# Tuning a nanobody against a TusA-related sulfurtransferase from Laceyella

Target, the Laceyella TusA-related sulfurtransferase: MEANHVLDCKGLQCPIPLIQTKRTVERLSVNEILELHTTDPGALQDIPVWARANGHTIVKQQTDGSTYRFWIKKGRRED

Starting nanobody (VHH): DVQLVESGGGLVQPGGSLRLSCAASGFTFSSYQMSWFRQAPGKEREFIGAIEDYDDYTYYAVSEKGRFTISRDNSKNTLYLQMNSLRPEDTAVYYCAAPGPRYTSPHAEHFKYWGQGTLVTVSS

The two are predicted to dock like this:
């Protein structure tokens, strides 16, 4: 699975990873995929909640040690 | 070709302030997120902060604790770093940088364009 953009937020504290994810996905085209990396454990809750609320899909998610990775596909519910 | 040139470094006393500039050329400056890094002797390059291309949104590494402010002037193709309340541990070579395509990152390995650096020495 290849992402259209990689947002590497490792080491950045809440709320920066969520804000940057929102900003980055906003600039993508529908069906483009963002690969997000973060070390903020709050993202495990915040990213899925935000994605569902905005019509985006998390197509893959991994945890590797303290690094959390999300592959987020931009949906059509962006108004 | 892309060129980034830092200036404004020098010797400053603890508690002092300094403003760094980064002159950019060879690319559409207003279309790039820009970042500042620093490298203290014997350490790896450390992310300081970034400023976005489209609305000047800024974010910073926790370690600077509100002492540094990043700004840009797209009409002059110039990035700025205002440093206040300087401490001896801020002594480092300061770099401006722009990321490679498809990346937004505070990590140096994802940055394609770098300046030569400007030395800041904070000494009592």

The site on the target takes in a strand (His5, Val6, Leu7, Asp8), the loop residues around it (Asn4, Lys10, Leu12) and a helical face (Ile16, Ile19, Gln20, Arg23, Thr24, Arg27). Numbering is sequential along each chain, so the nanobody positions are not Kabat or IMGT numbers.

Every structure and every verdict on binding here comes from computation, not experiment. Each variant makes one swap in the template, meaning the best design so far, and is compared with it.

## CDR3 and CDR2 in the starting design

The binder is altered by p.Arg102Phe in CDR3, and its predicted grip on the target stays about as it was. Neither version settles into a reliable pose, so there are no contacts to interpret in this trade of a positive charge for an aromatic ring. The starting design remains the template.

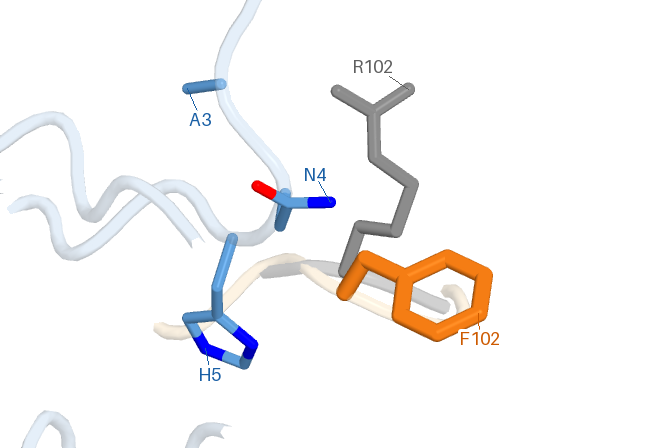
The p.Arg102Phe swap near target Ala3, Asn4 and His5, with the old side chain in gray, the new one in orange and target residues in blue. Dashes in these pictures mark polar contacts in a single prediction; some don't hold up in repeat predictions, and the text doesn't count them.

Modeling suggests that with p.Ser105Tyr, also in CDR3, the binder loses affinity. A bulky phenol replaces a small hydroxyl side chain, but the binder's placement is uncertain both before and after, which leaves the cause open. Ser105 stays.

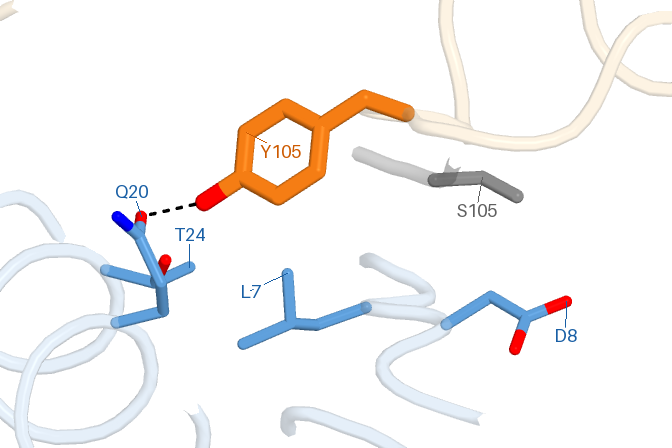
The p.Ser105Tyr swap with target Leu7, Asp8, Gln20 and Thr24.

It would seem that p.Asp55Val in CDR2 leaves predicted affinity about where it was. Replacing this acid with a small hydrophobic side chain still gives no dependable docking, and the template keeps Asp55.

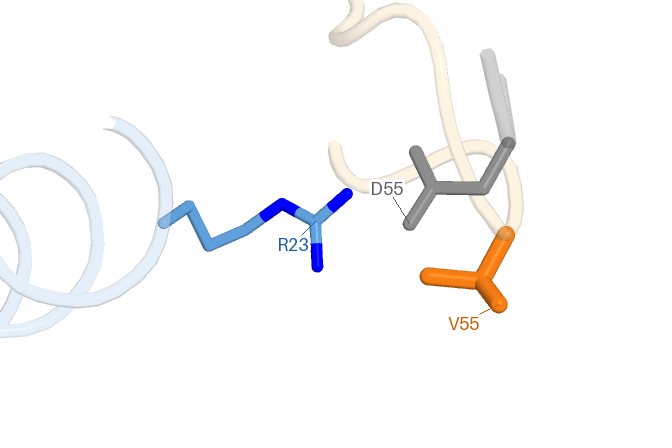
The p.Asp55Val swap beside target Arg23.

With p.Tyr59Ala in CDR2, the modeled grip loosens. Alanine gives up a broad aromatic surface, which may matter, though neither pose is certain enough to say what the ring touches at this stage. Tyr59 stays.

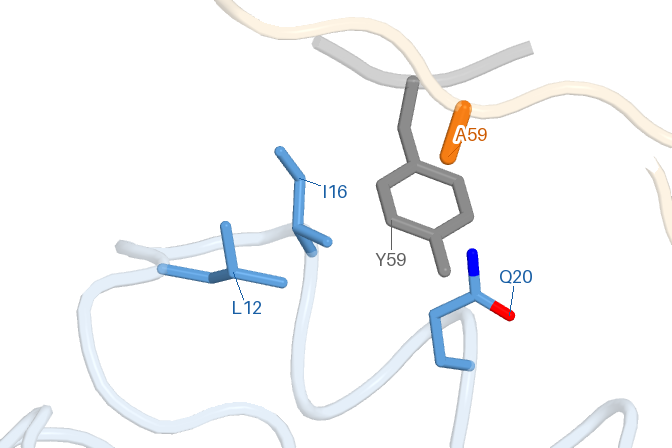
The p.Tyr59Ala swap with target Leu12, Ile16 and Gln20.

## CDR2 and the target helix

Modeling suggests that upon p.Asp53Pro the binder gains affinity. A credible pose now appears, although Pro53 itself only grazes target Arg27. The benefit is therefore probably indirect: proline restricts the backbone and may hold CDR2 in a shape that fits, and removing the aspartate could also contribute. This variant becomes the template.

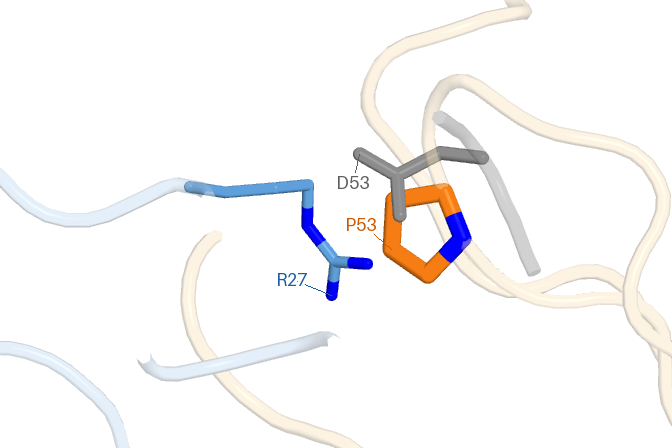
The p.Asp53Pro swap near target Arg27, with the old binder laid onto the new pose.

It would seem that p.Glu52Arg leaves predicted affinity far higher. Binder Glu52 has a hydrogen bond to target Gln20 and a salt bridge with target Arg27. Arg52 gives up the salt bridge, but hydrogen-bonds to both Gln20 and Thr24 on the target and lies against its Gln20 and Arg23.

Charge alone would argue against putting an arginine beside this arginine-bearing helix. The likely explanation is that the longer side chain and its hydrogen-bond donors fit the surface well enough to outweigh the lost ion pair. Arg52 joins Pro53 in the template.

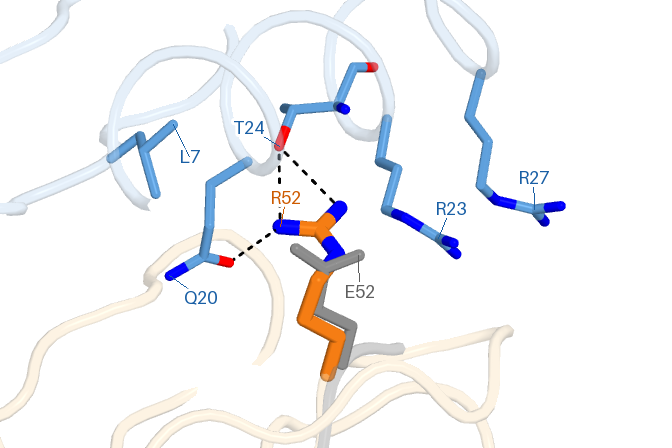
The p.Glu52Arg swap with target Leu7, Gln20, Arg23, Thr24 and Arg27.

## CDR3 around target Asp8

The binder is altered by p.Pro106Ile, and its computed grip is greatly loosened. Pro106 rests against target Asp8 and Leu12, whereas isoleucine keeps only the Leu12 contact. Hydrophobicity does not appear to be enough here, and the compact ring or its hold on the backbone probably matters. Pro106 stays.

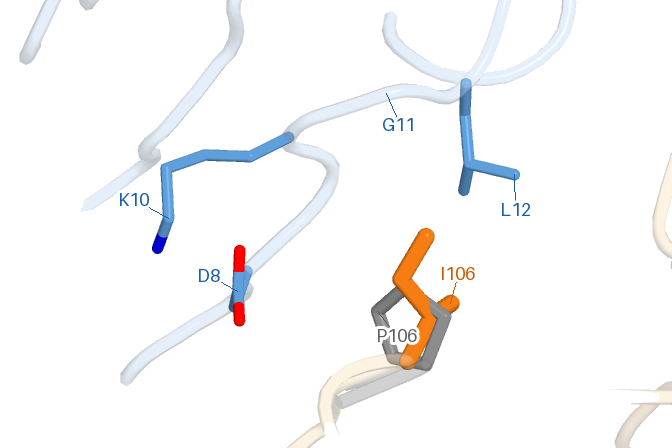
The p.Pro106Ile swap with target Asp8, Lys10, Gly11 and Leu12.

Modeling suggests that p.Pro106Asn costs affinity, though less than isoleucine does. Asparagine also keeps target Leu12 and loses target Asp8, but adds a hydrogen bond to the backbone of target Lys10. Elsewhere, binder Tyr59 gains a hydrogen bond to target Gln20, and binder His110 bonds to and leans on target Asp8. These additions apparently cannot replace what proline supplies, so the template is unchanged.

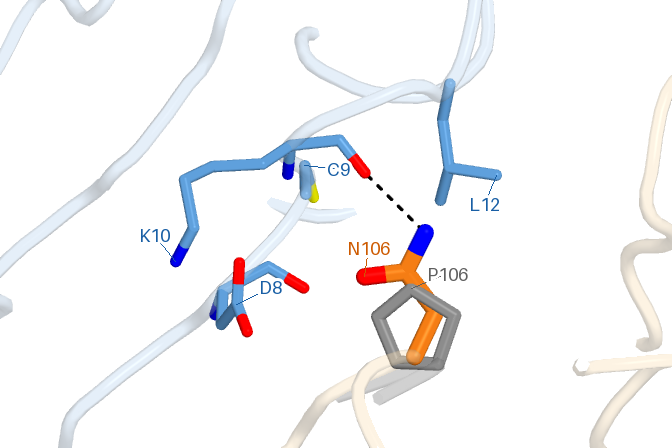
The p.Pro106Asn swap with target Asp8, Cys9, Lys10 and Leu12.

It would seem that p.His110Asn leaves expected affinity far lower. Locally the swap looks attractive, since His110 only brushes target Asp8 and Asn110 hydrogen-bonds to it. Over in CDR2, however, Arg52 loses both its hydrogen bond and its packing with target Gln20. The swap may change how the whole binder sits, at the expense of the helix contacts. His110 is retained.

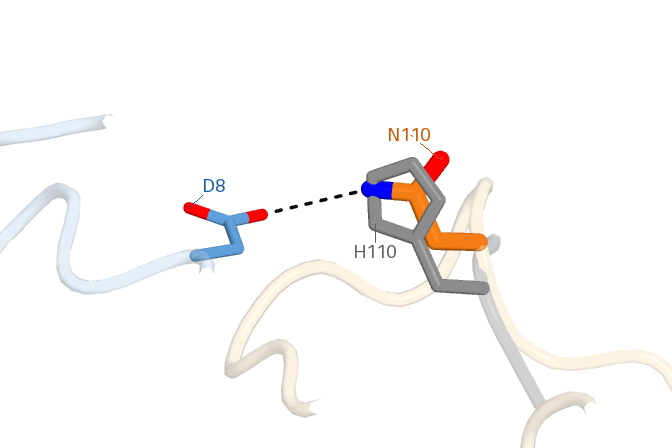
The p.His110Asn swap beside target Asp8.

Under p.His107Arg, the predicted grip weakens sharply. His107 hydrogen-bonds to target Asp8 and to the backbone of target Lys10, and also lies against that lysine. Arginine touches both residues but makes neither hydrogen bond, and it brings a positive charge close to Lys10. Lost bonds and repulsion plausibly outweigh a new contact between binder Tyr57 and target Gln20. His107 stays.

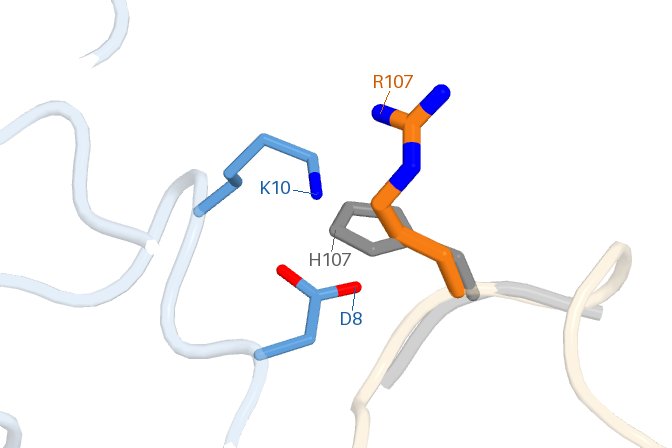
The p.His107Arg swap with target Asp8 and Lys10.

Modeling suggests that upon p.Ser105His the binder loses a great deal of affinity. In the template, Ser105 sits against target Asp8 and hydrogen-bonds to it, while the histidine variant cannot be placed with confidence. Together with the earlier tyrosine result, this suggests there is little room for a ring at this position. The serine is kept.

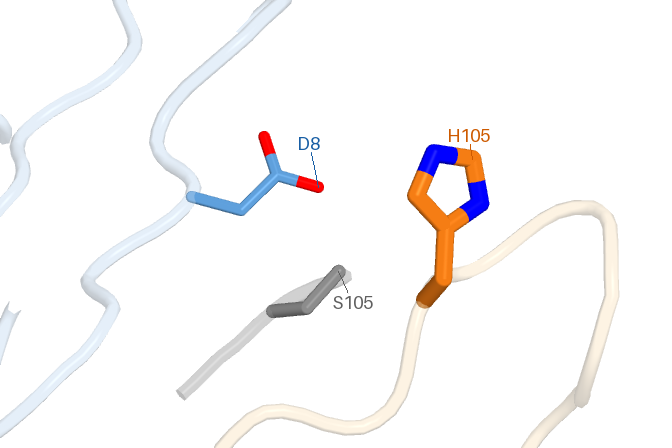
The p.Ser105His swap near target Asp8, with the variant laid onto the earlier design's pose.

## CDR3 along the target strand

It would seem that p.Thr104Asp leaves predicted affinity higher. Thr104 pairs its backbone with those of target Val6 and Asp8, much as neighboring strands do in a sheet, and rests on target Leu7. Aspartate preserves all of this and adds a hydrogen bond to target His5, whose imidazole is a natural partner for a carboxylate.

Binder Arg102 also comes to lie against target His5, and binder Tyr57 against target Gln20, so the gain may reflect closer seating as well as the new bond. The template now carries Arg52, Pro53 and Asp104.

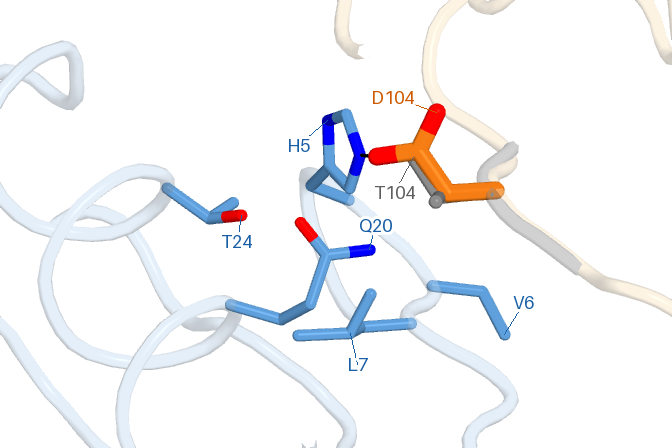
The p.Thr104Asp swap with target His5, Val6, Leu7, Gln20 and Thr24.

## The target's helical face and Lys10 loop

The binder is altered by p.Arg52Phe, and its modeled grip is loosened. Phenylalanine still covers target Gln20 and Arg23 and reaches Ile19 too, but it cannot make arginine's hydrogen bonds to Gln20 and Thr24. Binder Tyr57 also loses its contact with target Gln20. Taken with the glutamate comparison, this suggests that position 52 does best with packing and hydrogen bonding together. Arg52 stays.

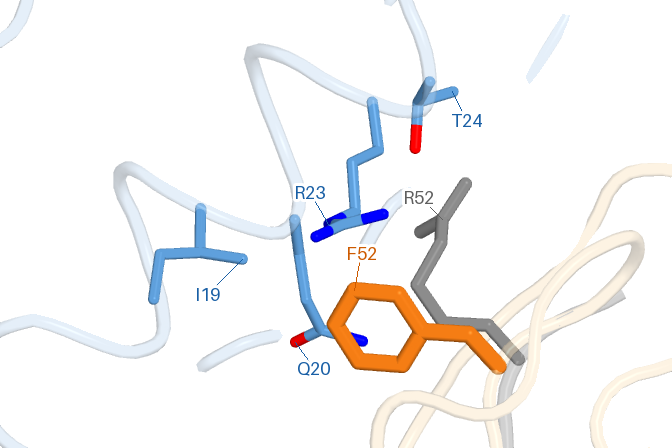
The p.Arg52Phe swap with target Ile19, Gln20, Arg23 and Thr24.

Modeling suggests a large loss of affinity upon p.Tyr59His. Tyr59 lies across target Leu12, Ile16 and Gln20, a largely hydrophobic patch. In the variant the pose shifts: His59 instead meets target Gln61 and Gln62 and hydrogen-bonds to target Thr63, while binder Tyr57 comes off target Gln20. The smaller, more polar ring probably cannot anchor the binder on the original patch, which would also fit the earlier loss with alanine. The template keeps Tyr59.

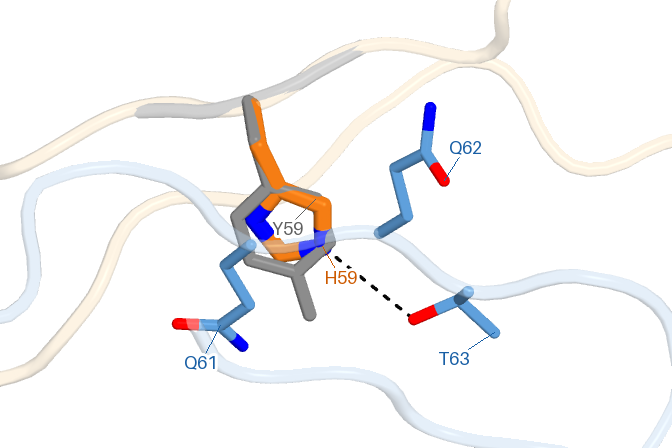
The p.Tyr59His swap with target Gln61, Gln62 and Thr63, with the old binder laid onto the new pose.

It would seem that p.His107Gln leaves computed affinity far lower. Glutamine can sometimes stand in for histidine, but here it merely skims target Asp8 and Lys10, bonding to neither. A new hydrogen bond from binder Arg102 to the backbone of target Asn4 does not compensate. Since neutral glutamine suffers just as arginine does, the shared problem is probably the loss of histidine's bonding geometry. His107 again stays.

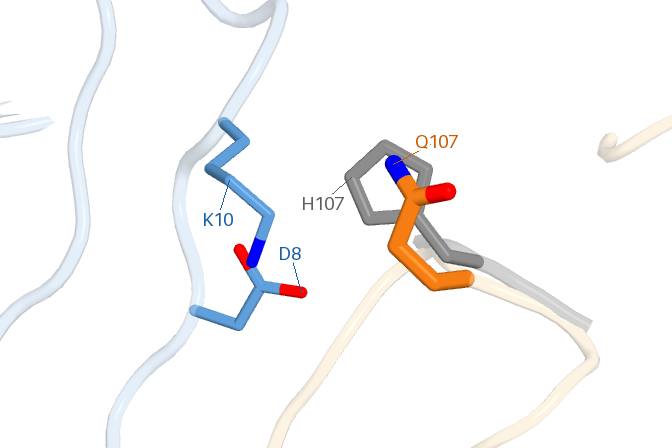
The p.His107Gln swap with target Asp8 and Lys10.

With p.Tyr54Glu, the predicted grip becomes much looser. Tyr54 lies against target Arg27, and glutamate hardly reaches that residue despite its complementary charge. Binder Arg52 now sits near the like charge of target Arg27, and binder Asp104 loses its packing with target Leu7, although binder Arg102 gains a salt bridge with target Glu32. A broad aromatic surface seems to suit this target arginine better than an acid does. Tyr54 is retained.

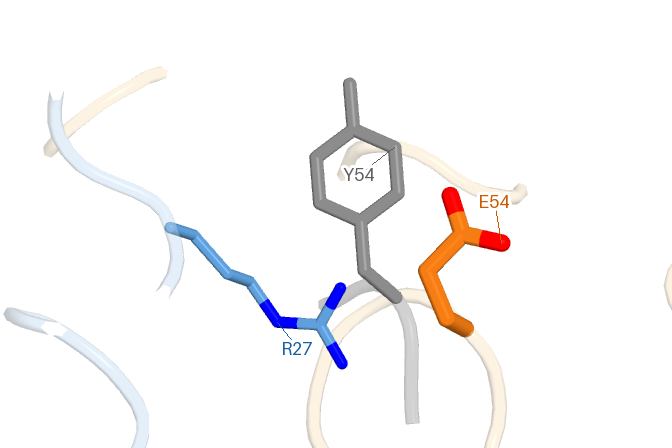
The p.Tyr54Glu swap beside target Arg27.

## CDR3 opposite target His5 and Val6

Modeling suggests that upon p.Asp104Asn the binder loses much of its affinity. Aspartate bonds to target His5 and pairs with the target strand, but its similarly sized amide yields no trustworthy pose. That points to a role for the carboxylate. Still, neutral threonine supports a pose at this position, so charge alone does not explain the size of the drop. Asp104 stays.

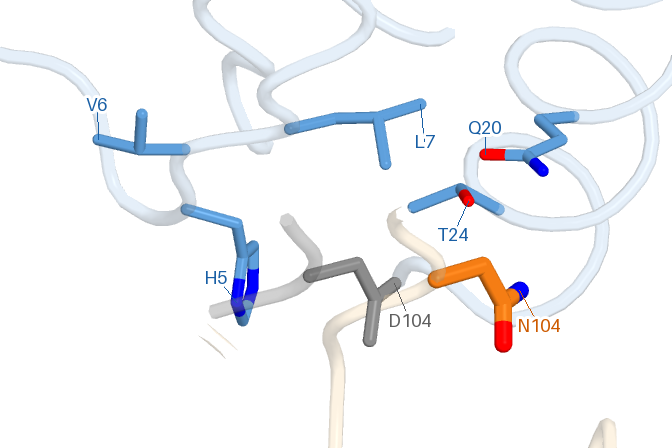
The p.Asp104Asn swap with target His5, Val6, Leu7, Gln20 and Thr24.

It would seem that p.Asp104Lys leaves predicted affinity far lower as well, again with no reliable placement. Lysine reverses the charge and is much longer, so it may be hard to accommodate where aspartate meets target His5 and Leu7. Without a pose this remains an inference. The template is unchanged.

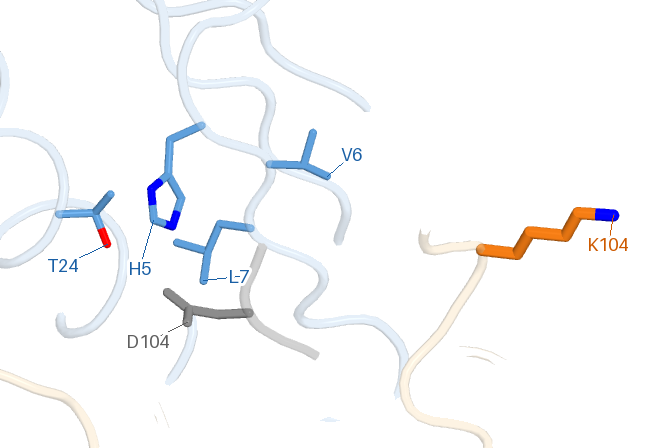
The p.Asp104Lys swap with target His5, Val6, Leu7 and Thr24, with the variant laid onto the earlier design's pose.

The binder is altered by p.Tyr103Ile, and its modeled grip is kept about as it was. Both side chains rest on target Val6, which suggests that nonpolar surface suffices there, with or without a ring. Binder Arg102 loses its packing against target His5 at little apparent cost. With no clear gain, the template keeps Tyr103.

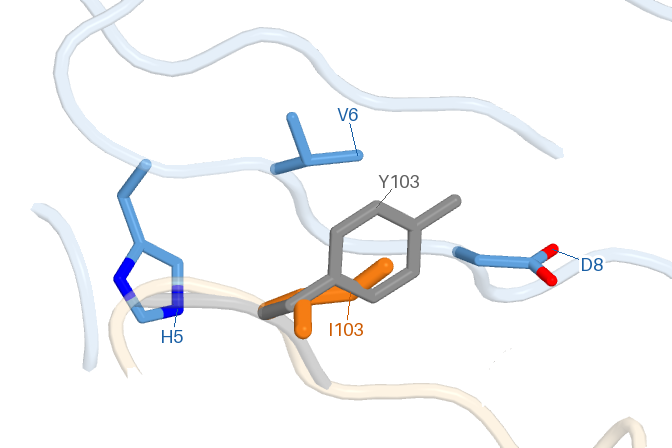
The p.Tyr103Ile swap with target His5, Val6 and Asp8.

## The whole interface

The best design overall carries p.Glu52Arg, p.Asp53Pro and p.Thr104Asp. It is predicted to bind far better than the starting nanobody, and its interface is modeled with confidence.

Its sequence is: DVQLVESGGGLVQPGGSLRLSCAASGFTFSSYQMSWFRQAPGKEREFIGAIRPYDDYTYYAVSEKGRFTISRDNSKNTLYLQMNSLRPEDTAVYYCAAPGPRYDSPHAEHFKYWGQGTLVTVSS

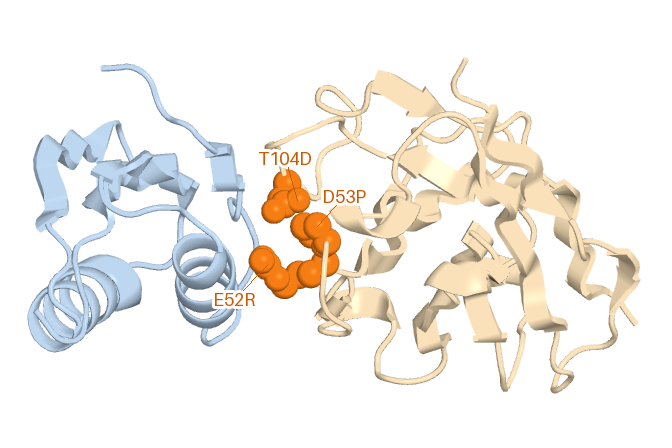
The whole final complex, with the target in pale blue, the binder in pale orange and the side chains that differ from the start as orange spheres.

On the target helix, the predictions favor a CDR2 that combines aromatic packing with a long hydrogen-bond donor. Binder Arg52 bonds to target Gln20 and Thr24, while Pro53 probably helps to shape the loop. Binder Tyr54 covers target Arg27, and binder Tyr59 covers target Leu12, Ile16 and Gln20. Binder Tyr57 lies on target Ile19, Gln20 and Arg23, and binder Asp55 forms a salt bridge with that same Arg23, though neither position is tested in this pose.

Along the target strand, they favor a CDR3 that pairs backbone to backbone through positions 102 and 104, with aspartate at 104 to engage target His5. Around target Asp8 and Lys10, the preferred binder residues are a small serine at 105, proline at 106 and histidine at 107. Binder His110 is worth keeping despite its slight direct contact, while position 103 accepts either tyrosine or isoleucine.

The predictions disfavor bulky rings at binder position 105, asparagine or lysine at 104, and the smaller or more polar replacements tried for Tyr54 and Tyr59. They also argue against choosing a swap for charge complementarity or a new hydrogen bond alone. The favored designs keep CDR2 seated on the helix and CDR3 paired with the strand at the same time.